# Reading an antibody interface with a chorismate pyruvate-lyase

The target, a probable chorismate pyruvate-lyase from Cycloclasticus: MPQQVVDWLLEPNSLTVRMKNTFDEPFSVNVLGQGLAKPLLADARYLNQRPYRYALIREVQLNINNQPFVFARTTLPRKAAHHLQELTHLGDKPLGEVIFSDPRLKRVGLDLAKIGCHQLNLQTQKMLEGQPHIWARRNAYQLNKHVFLVSEFFLPALFN

The starting antibody Fv: VH: QVQLVQSGAEVKKPGASVKVSCKASGYTFTDYTIEWVRQAPRQGLEWMGEIRIKNNYRRLNQKFKDRVTMTRDTSTSTVYMELSSLRSEDTAVYYCARGDNDIPIEYWGQGTLVTVSS VL: DIVMTQTPLSLSVTPGQPASISCRSSQSLLTSYGYNRLYWYLHKPGQPPQLLIYEASNRASGVPDRFSGSGSGTDFTLKISRVEAEDVGVYYCMQDDGDPDTFGGGTKVEIK

The site is rich in basic residues. Target R45 through R53 face mostly the heavy chain, as does a patch around target V108, Q142 and V147. Target R78 through Q85 face mostly the light chain, and target K145 meets both. Numbering runs sequentially along each chain.

All structures and binding effects here come from computation, not from measurement. Each variant is made from the running best, initially the starting design, and compared with it.

## The light chain at target R78 and K79

Can you tell me whether light-chain Y to D at position 35, together with light-chain D to Q at position 96, improves or worsens binding? Neither; the pair is predicted to be neutral. Light-chain 35 trades packing against target R78 for salt bridges with target R53 and R78. Light-chain 96 trades its salt bridge with target K79 for a hydrogen bond, and loses its backbone bond to target K145. Gains and losses may cancel, and neither mutation is kept.

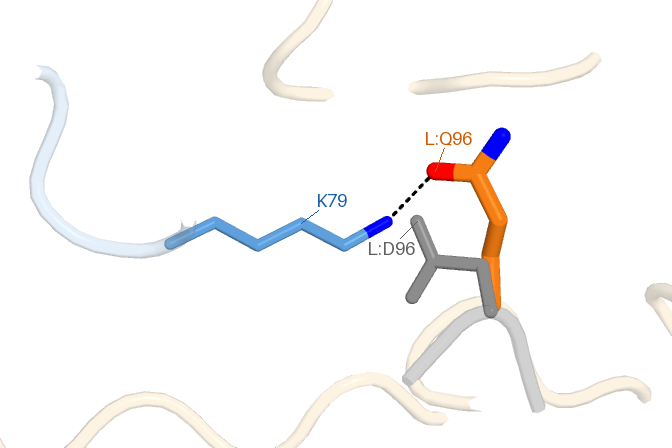
Light-chain D to Q at position 96 beside target K79, with the old side chain gray, the new one orange and the target blue. The close-ups each come from a single predicted structure, whose polar contacts are dashed; the description keeps to bonds found in a majority of the models.

## The heavy-chain loops

Is heavy-chain N to K at position 55 deleterious to binding? Yes, severely so in the prediction. Heavy-chain N55 only grazes target Y46 and V108, and the lysine variant cannot be placed reliably. A charge may be unwelcome beside these largely nonpolar residues. The asparagine stays.

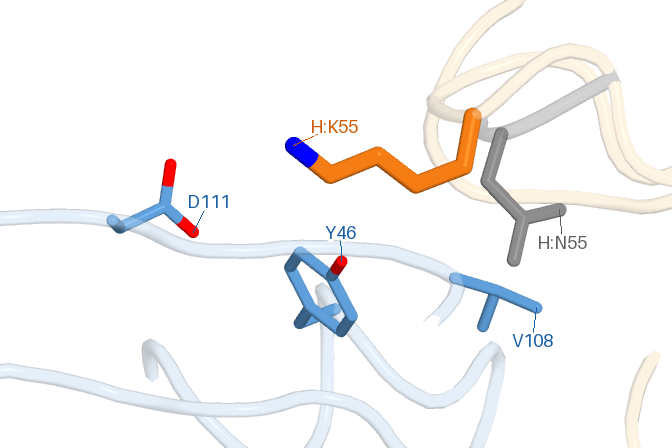
Heavy-chain N to K at position 55, with target Y46, V108 and D111.

Would heavy-chain I to W at position 103 count as an affinity-maturing change? No, it sharply erodes predicted affinity. The isoleucine rests against target R50, while tryptophan yields no dependable model of the complex. Its double ring is plausibly too bulky for the space, and it is dropped.

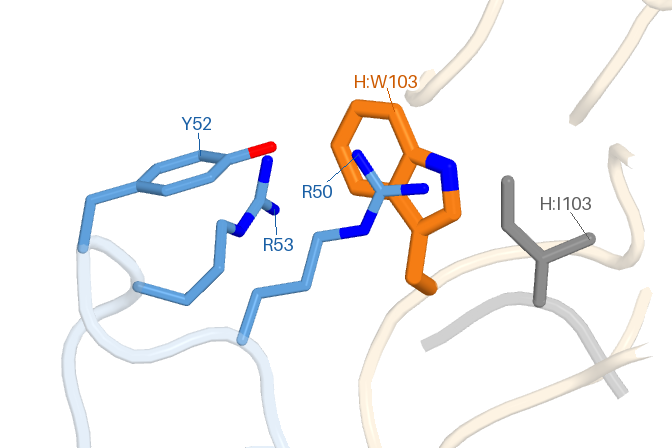
Heavy-chain I to W at position 103, with target R50, Y52 and R53.

## Charged side chains at target H83, R50 and K145

If light-chain D to Y at position 97 were the only difference from the running best, would binding remain the same? No, it is predicted to fall steeply. The aspartate hydrogen-bonds to target H83 through both backbone and side chain. The tyrosine variant's placement is uncertain, but a large ring probably cannot reproduce that compact arrangement. The aspartate remains.

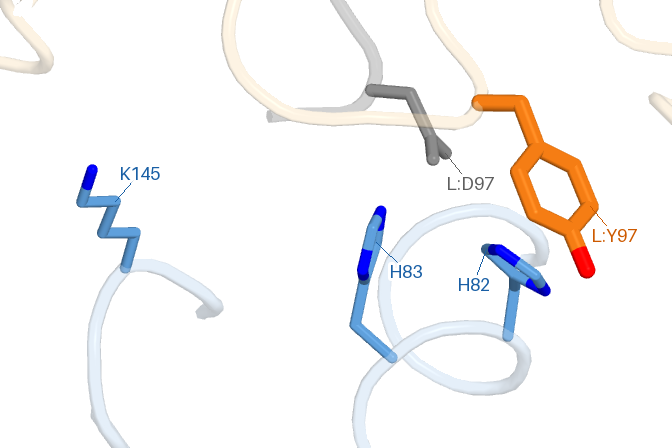
Light-chain D to Y at position 97, with target H82, H83 and K145.

Compare the variant carrying heavy-chain E to Y at position 106 with the running best: which binds more tightly? The running best does, by a wide computed margin. The glutamate forms a salt bridge with target R50, which neutral tyrosine cannot supply. Lost charge is a likely cause, though without a trustworthy structure we cannot separate it from added bulk.

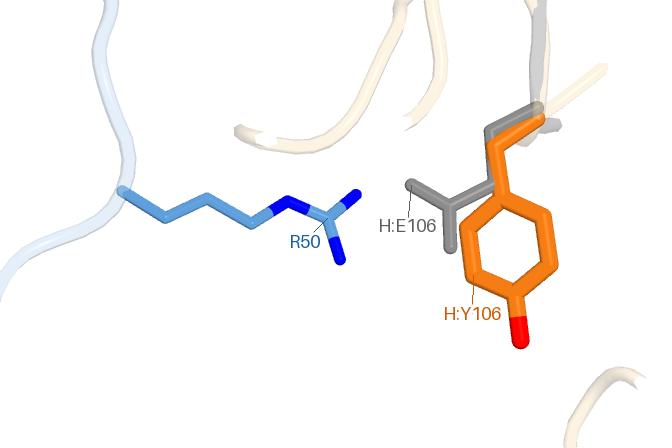
Heavy-chain E to Y at position 106, laid onto the earlier design's pose beside target R50.

True or false: heavy-chain R to E at position 59 would favor binding. False; predicted binding is essentially unaffected. The arginine lies against target K145 despite their like charges, whereas glutamate hardly reaches it. That lysine gains a salt bridge with light-chain D99 and contact with heavy-chain Y57, but loses hydrogen bonds to the backbones of light-chain D96 and G98. It seems simply to swap partners, and the mutation is not kept.

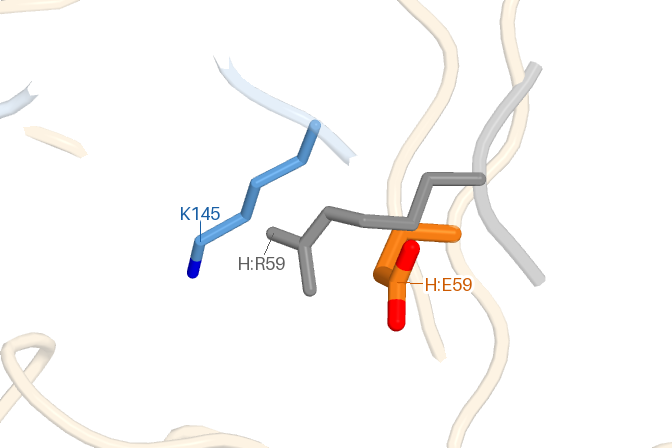
Heavy-chain R to E at position 59, with target K145.

## CDR-H3 along target N48 and R50

Does heavy-chain N to Y at position 101 improve or worsen binding? It greatly worsens predicted binding. Heavy-chain N101 makes a backbone-to-backbone hydrogen bond with target N48. Tyrosine has the same backbone atoms, but its ring may not fit where the chains approach so closely. No convincing complex emerges to confirm this, and the variant is set aside.

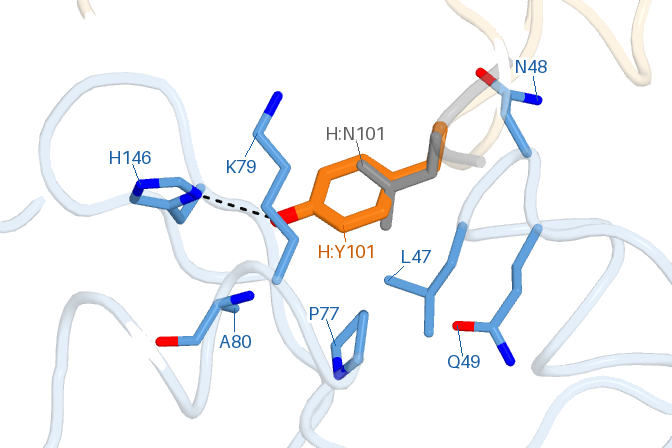
Heavy-chain N to Y at position 101, with target residues including N48, Q49, P77 and K79.

Is heavy-chain D to S at position 100 deleterious? Yes, the predicted loss is large. The aspartate sits against target N48 and R50 and forms a salt bridge with the arginine. The serine variant has no well-defined binding geometry. Since serine is smaller, crowding is unlikely, which points to the missing carboxylate. We keep the aspartate.

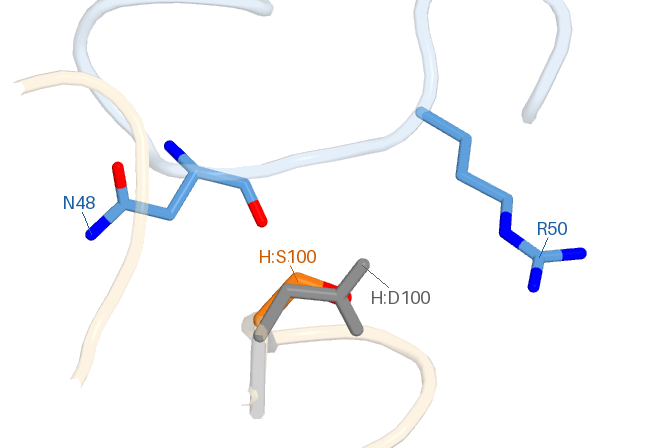
Heavy-chain D to S at position 100, with target N48 and R50.

## Both chains around target K79

Would light-chain R to D at position 37 count as affinity-maturing? Yes, predicted affinity rises greatly, and this variant becomes the running best. The arginine presses a positive charge against target K79; aspartate makes a salt bridge there instead. Target K79 also gains contact with light-chain Y35 and a hydrogen bond to the backbone of heavy-chain N101, while losing one to the backbone of light-chain D96. Relief of repulsion probably explains much of the gain.

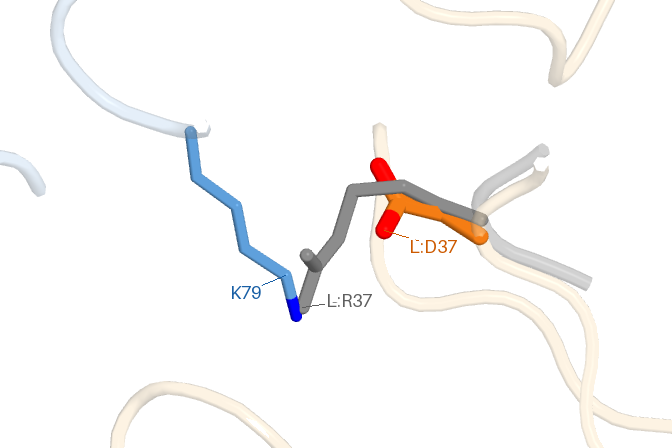
Light-chain R to D at position 37, with target K79.

If heavy-chain N to E at position 101 and light-chain D to S at position 37 were the only differences, would binding remain the same? No, it is predicted to increase, and both mutations are carried forward. The glutamate retains the asparagine's contacts with target N48 and K79 and also reaches target Q49 and P77. The serine gives up the salt bridge and has no lasting target contact. Neither mutation can take the credit alone, but in this combination an acid at light-chain 37 appears dispensable.

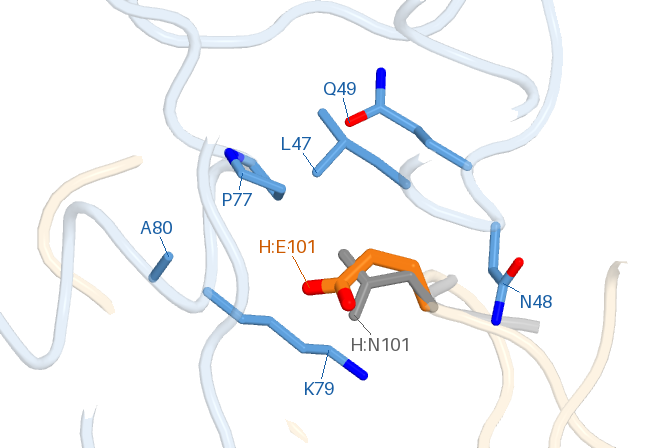
Heavy-chain N to E at position 101, with target residues including N48, Q49, P77 and K79.

## CDR-H2 at target Y46 and V108

Compare the variant carrying heavy-chain N to L at position 55 with the running best: which binds more tightly? The leucine variant is predicted to, and it becomes the running best. By now the asparagine touches target V108 and hydrogen-bonds to target Q142. Leucine forgoes that bond and nestles among target Y46, V108 and A140. Nearby, heavy-chain Y57 gains contact with target V108 but loses a bond to the backbone of target N144, while heavy-chain D31 and T33 settle against target R45 and N48, respectively. A preference for nonpolar side chains here would explain both leucine and the earlier lysine.

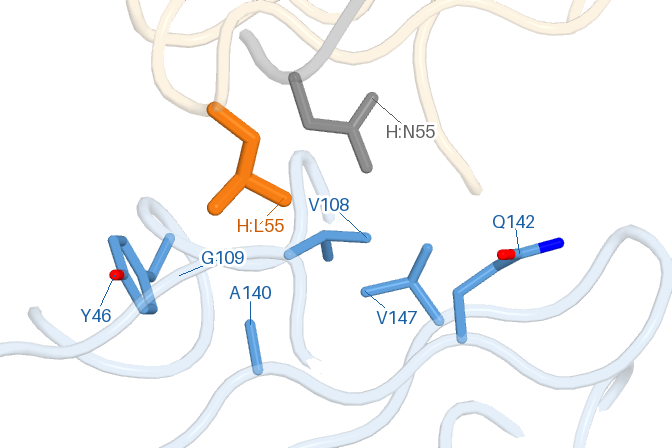
Heavy-chain N to L at position 55, with target residues including Y46, V108, A140 and Q142.

## Contacts at target H82, R50 and N48

True or false: light-chain T to N at position 31 would favor binding. False; computed binding is about the same. Both small polar side chains lean on target H82, so either seems able to do the job. The threonine stays.

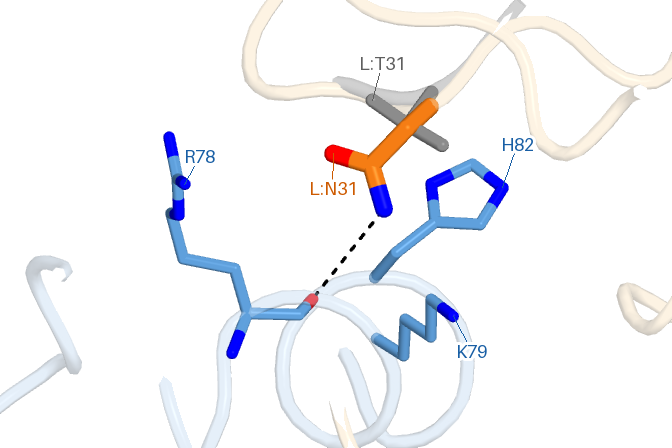
Light-chain T to N at position 31, with target R78, K79 and H82.

Can you tell me whether heavy-chain E to D at position 106 improves or worsens binding? Neither; it looks neutral in the prediction, and glutamate is retained. The shorter acid still forms the salt bridge with target R50. Set beside the tyrosine result, this suggests that charge matters more than exact reach.

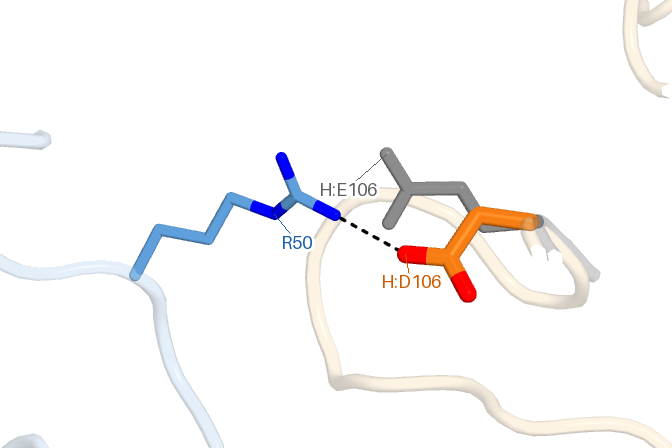
Heavy-chain E to D at position 106, with target R50.

Is heavy-chain Y to F at position 32 deleterious? No, it is predicted to be neutral. Either ring only brushes target N48, so the hydroxyl apparently contributes little. The running best is unchanged.

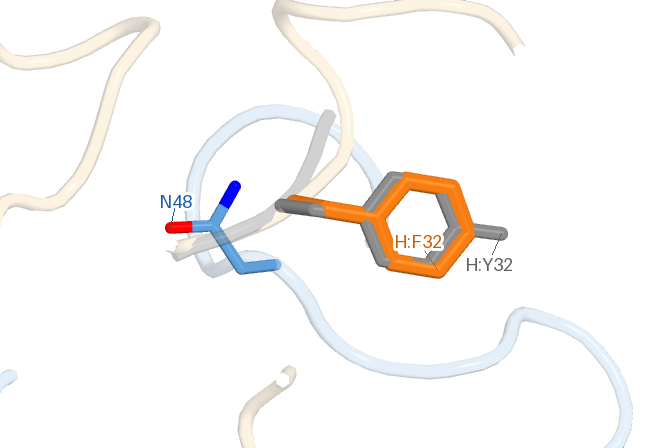
Heavy-chain Y to F at position 32, with target N48.

## The flanking loops and CDR-H3

Would heavy-chain Y to R at position 57, with light-chain S to K at position 32, mature affinity? No, predicted affinity stays flat. The arginine keeps contact with target V108 and a hydrogen bond to target Q142, but loses packing against target V147 and sits near the like charge of target K106. The lysine keeps the backbone bond to target H82 and trades side-chain bonds with target H82 and Q85 for packing there and a bond to target T88. The effects may offset or may each be small; neither mutation is kept.

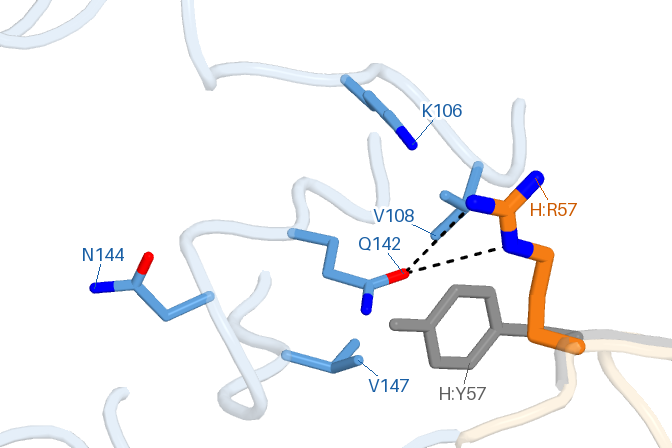
Heavy-chain Y to R at position 57, with target residues including K106, V108, Q142 and V147.

If heavy-chain T to S at position 30 were the only difference, would binding remain the same? Yes, it is expected to. Both residues make only glancing contact with target N48, so the lost methyl group probably has little to do. The variant is not adopted.

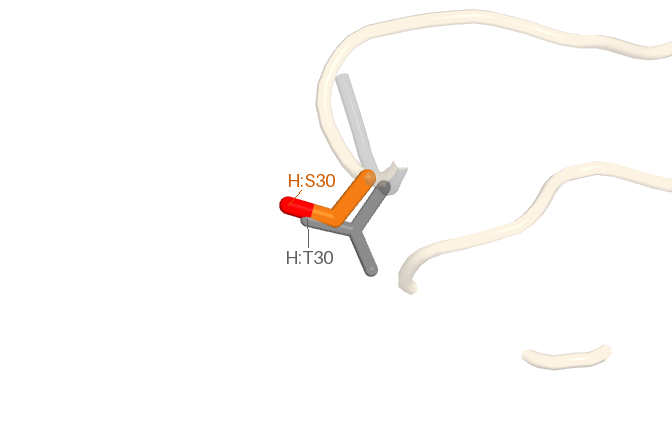
Heavy-chain T to S at position 30, with no target residue close enough to be drawn.

Compare the variant carrying heavy-chain I to Q at position 103 with the running best: which binds more tightly? Neither; they are modelled as equivalent, and isoleucine stays. Glutamine lies against target R50 as isoleucine does. Tolerance of a polar side chain supports the idea that tryptophan's problem is size.

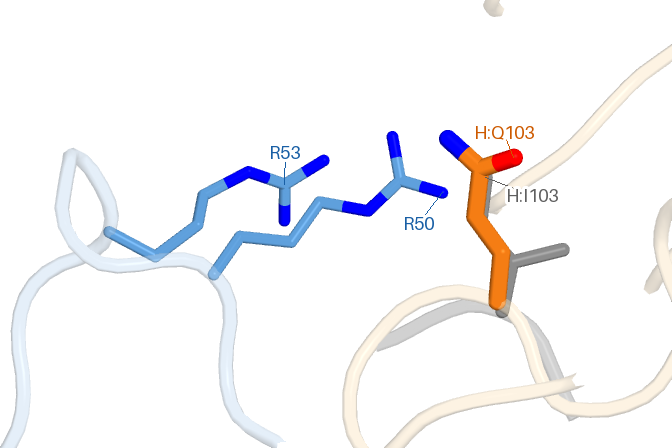
Heavy-chain I to Q at position 103, with target R50 and R53.

## The whole interface

The overall best design is predicted to bind far better than the start. It carries heavy-chain N to L at position 55, heavy-chain N to E at position 101 and light-chain R to S at position 37.

Its sequence: VH: QVQLVQSGAEVKKPGASVKVSCKASGYTFTDYTIEWVRQAPRQGLEWMGEIRIKLNYRRLNQKFKDRVTMTRDTSTSTVYMELSSLRSEDTAVYYCARGDEDIPIEYWGQGTLVTVSS VL: DIVMTQTPLSLSVTPGQPASISCRSSQSLLTSYGYNSLYWYLHKPGQPPQLLIYEASNRASGVPDRFSGSGSGTDFTLKISRVEAEDVGVYYCMQDDGDPDTFGGGTKVEIK

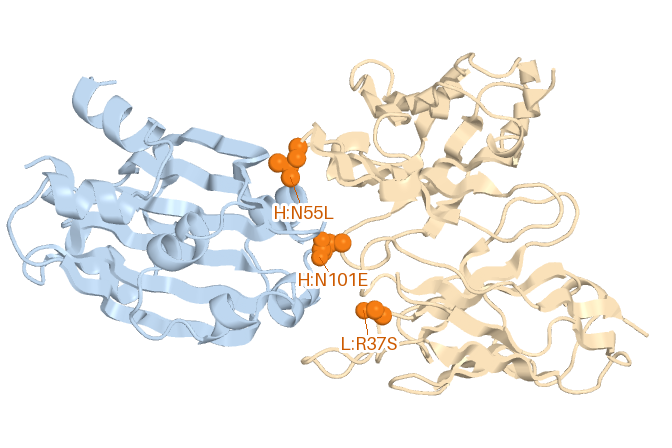
The final complex, with the target pale blue, the binder pale orange and the side chains that differ from the start as orange spheres.

What, then, does this target want? The predictions favor acids facing its basic residues: heavy-chain D100 and either acid at heavy-chain 106 for target R50. In the modelled complex, heavy-chain D102 and light-chain E55 also pair with target R53, though neither is varied, and light-chain D96 pairs with target K79. Charge matching is no guarantee, as heavy-chain 59 shows.

They also favor leucine at heavy-chain 55 against target Y46, V108 and A140, aspartate at light-chain 97 for target H83, and a medium-sized side chain at heavy-chain 103. Light-chain 37 does well with a small residue free of positive charge, and the best pairing seen is serine there with glutamate at heavy-chain 101.

They argue against arginine at light-chain 37, lysine at heavy-chain 55, removal of the acid at heavy-chain 100, and large aromatic rings at heavy-chain 101, 103 and 106 or light-chain 97.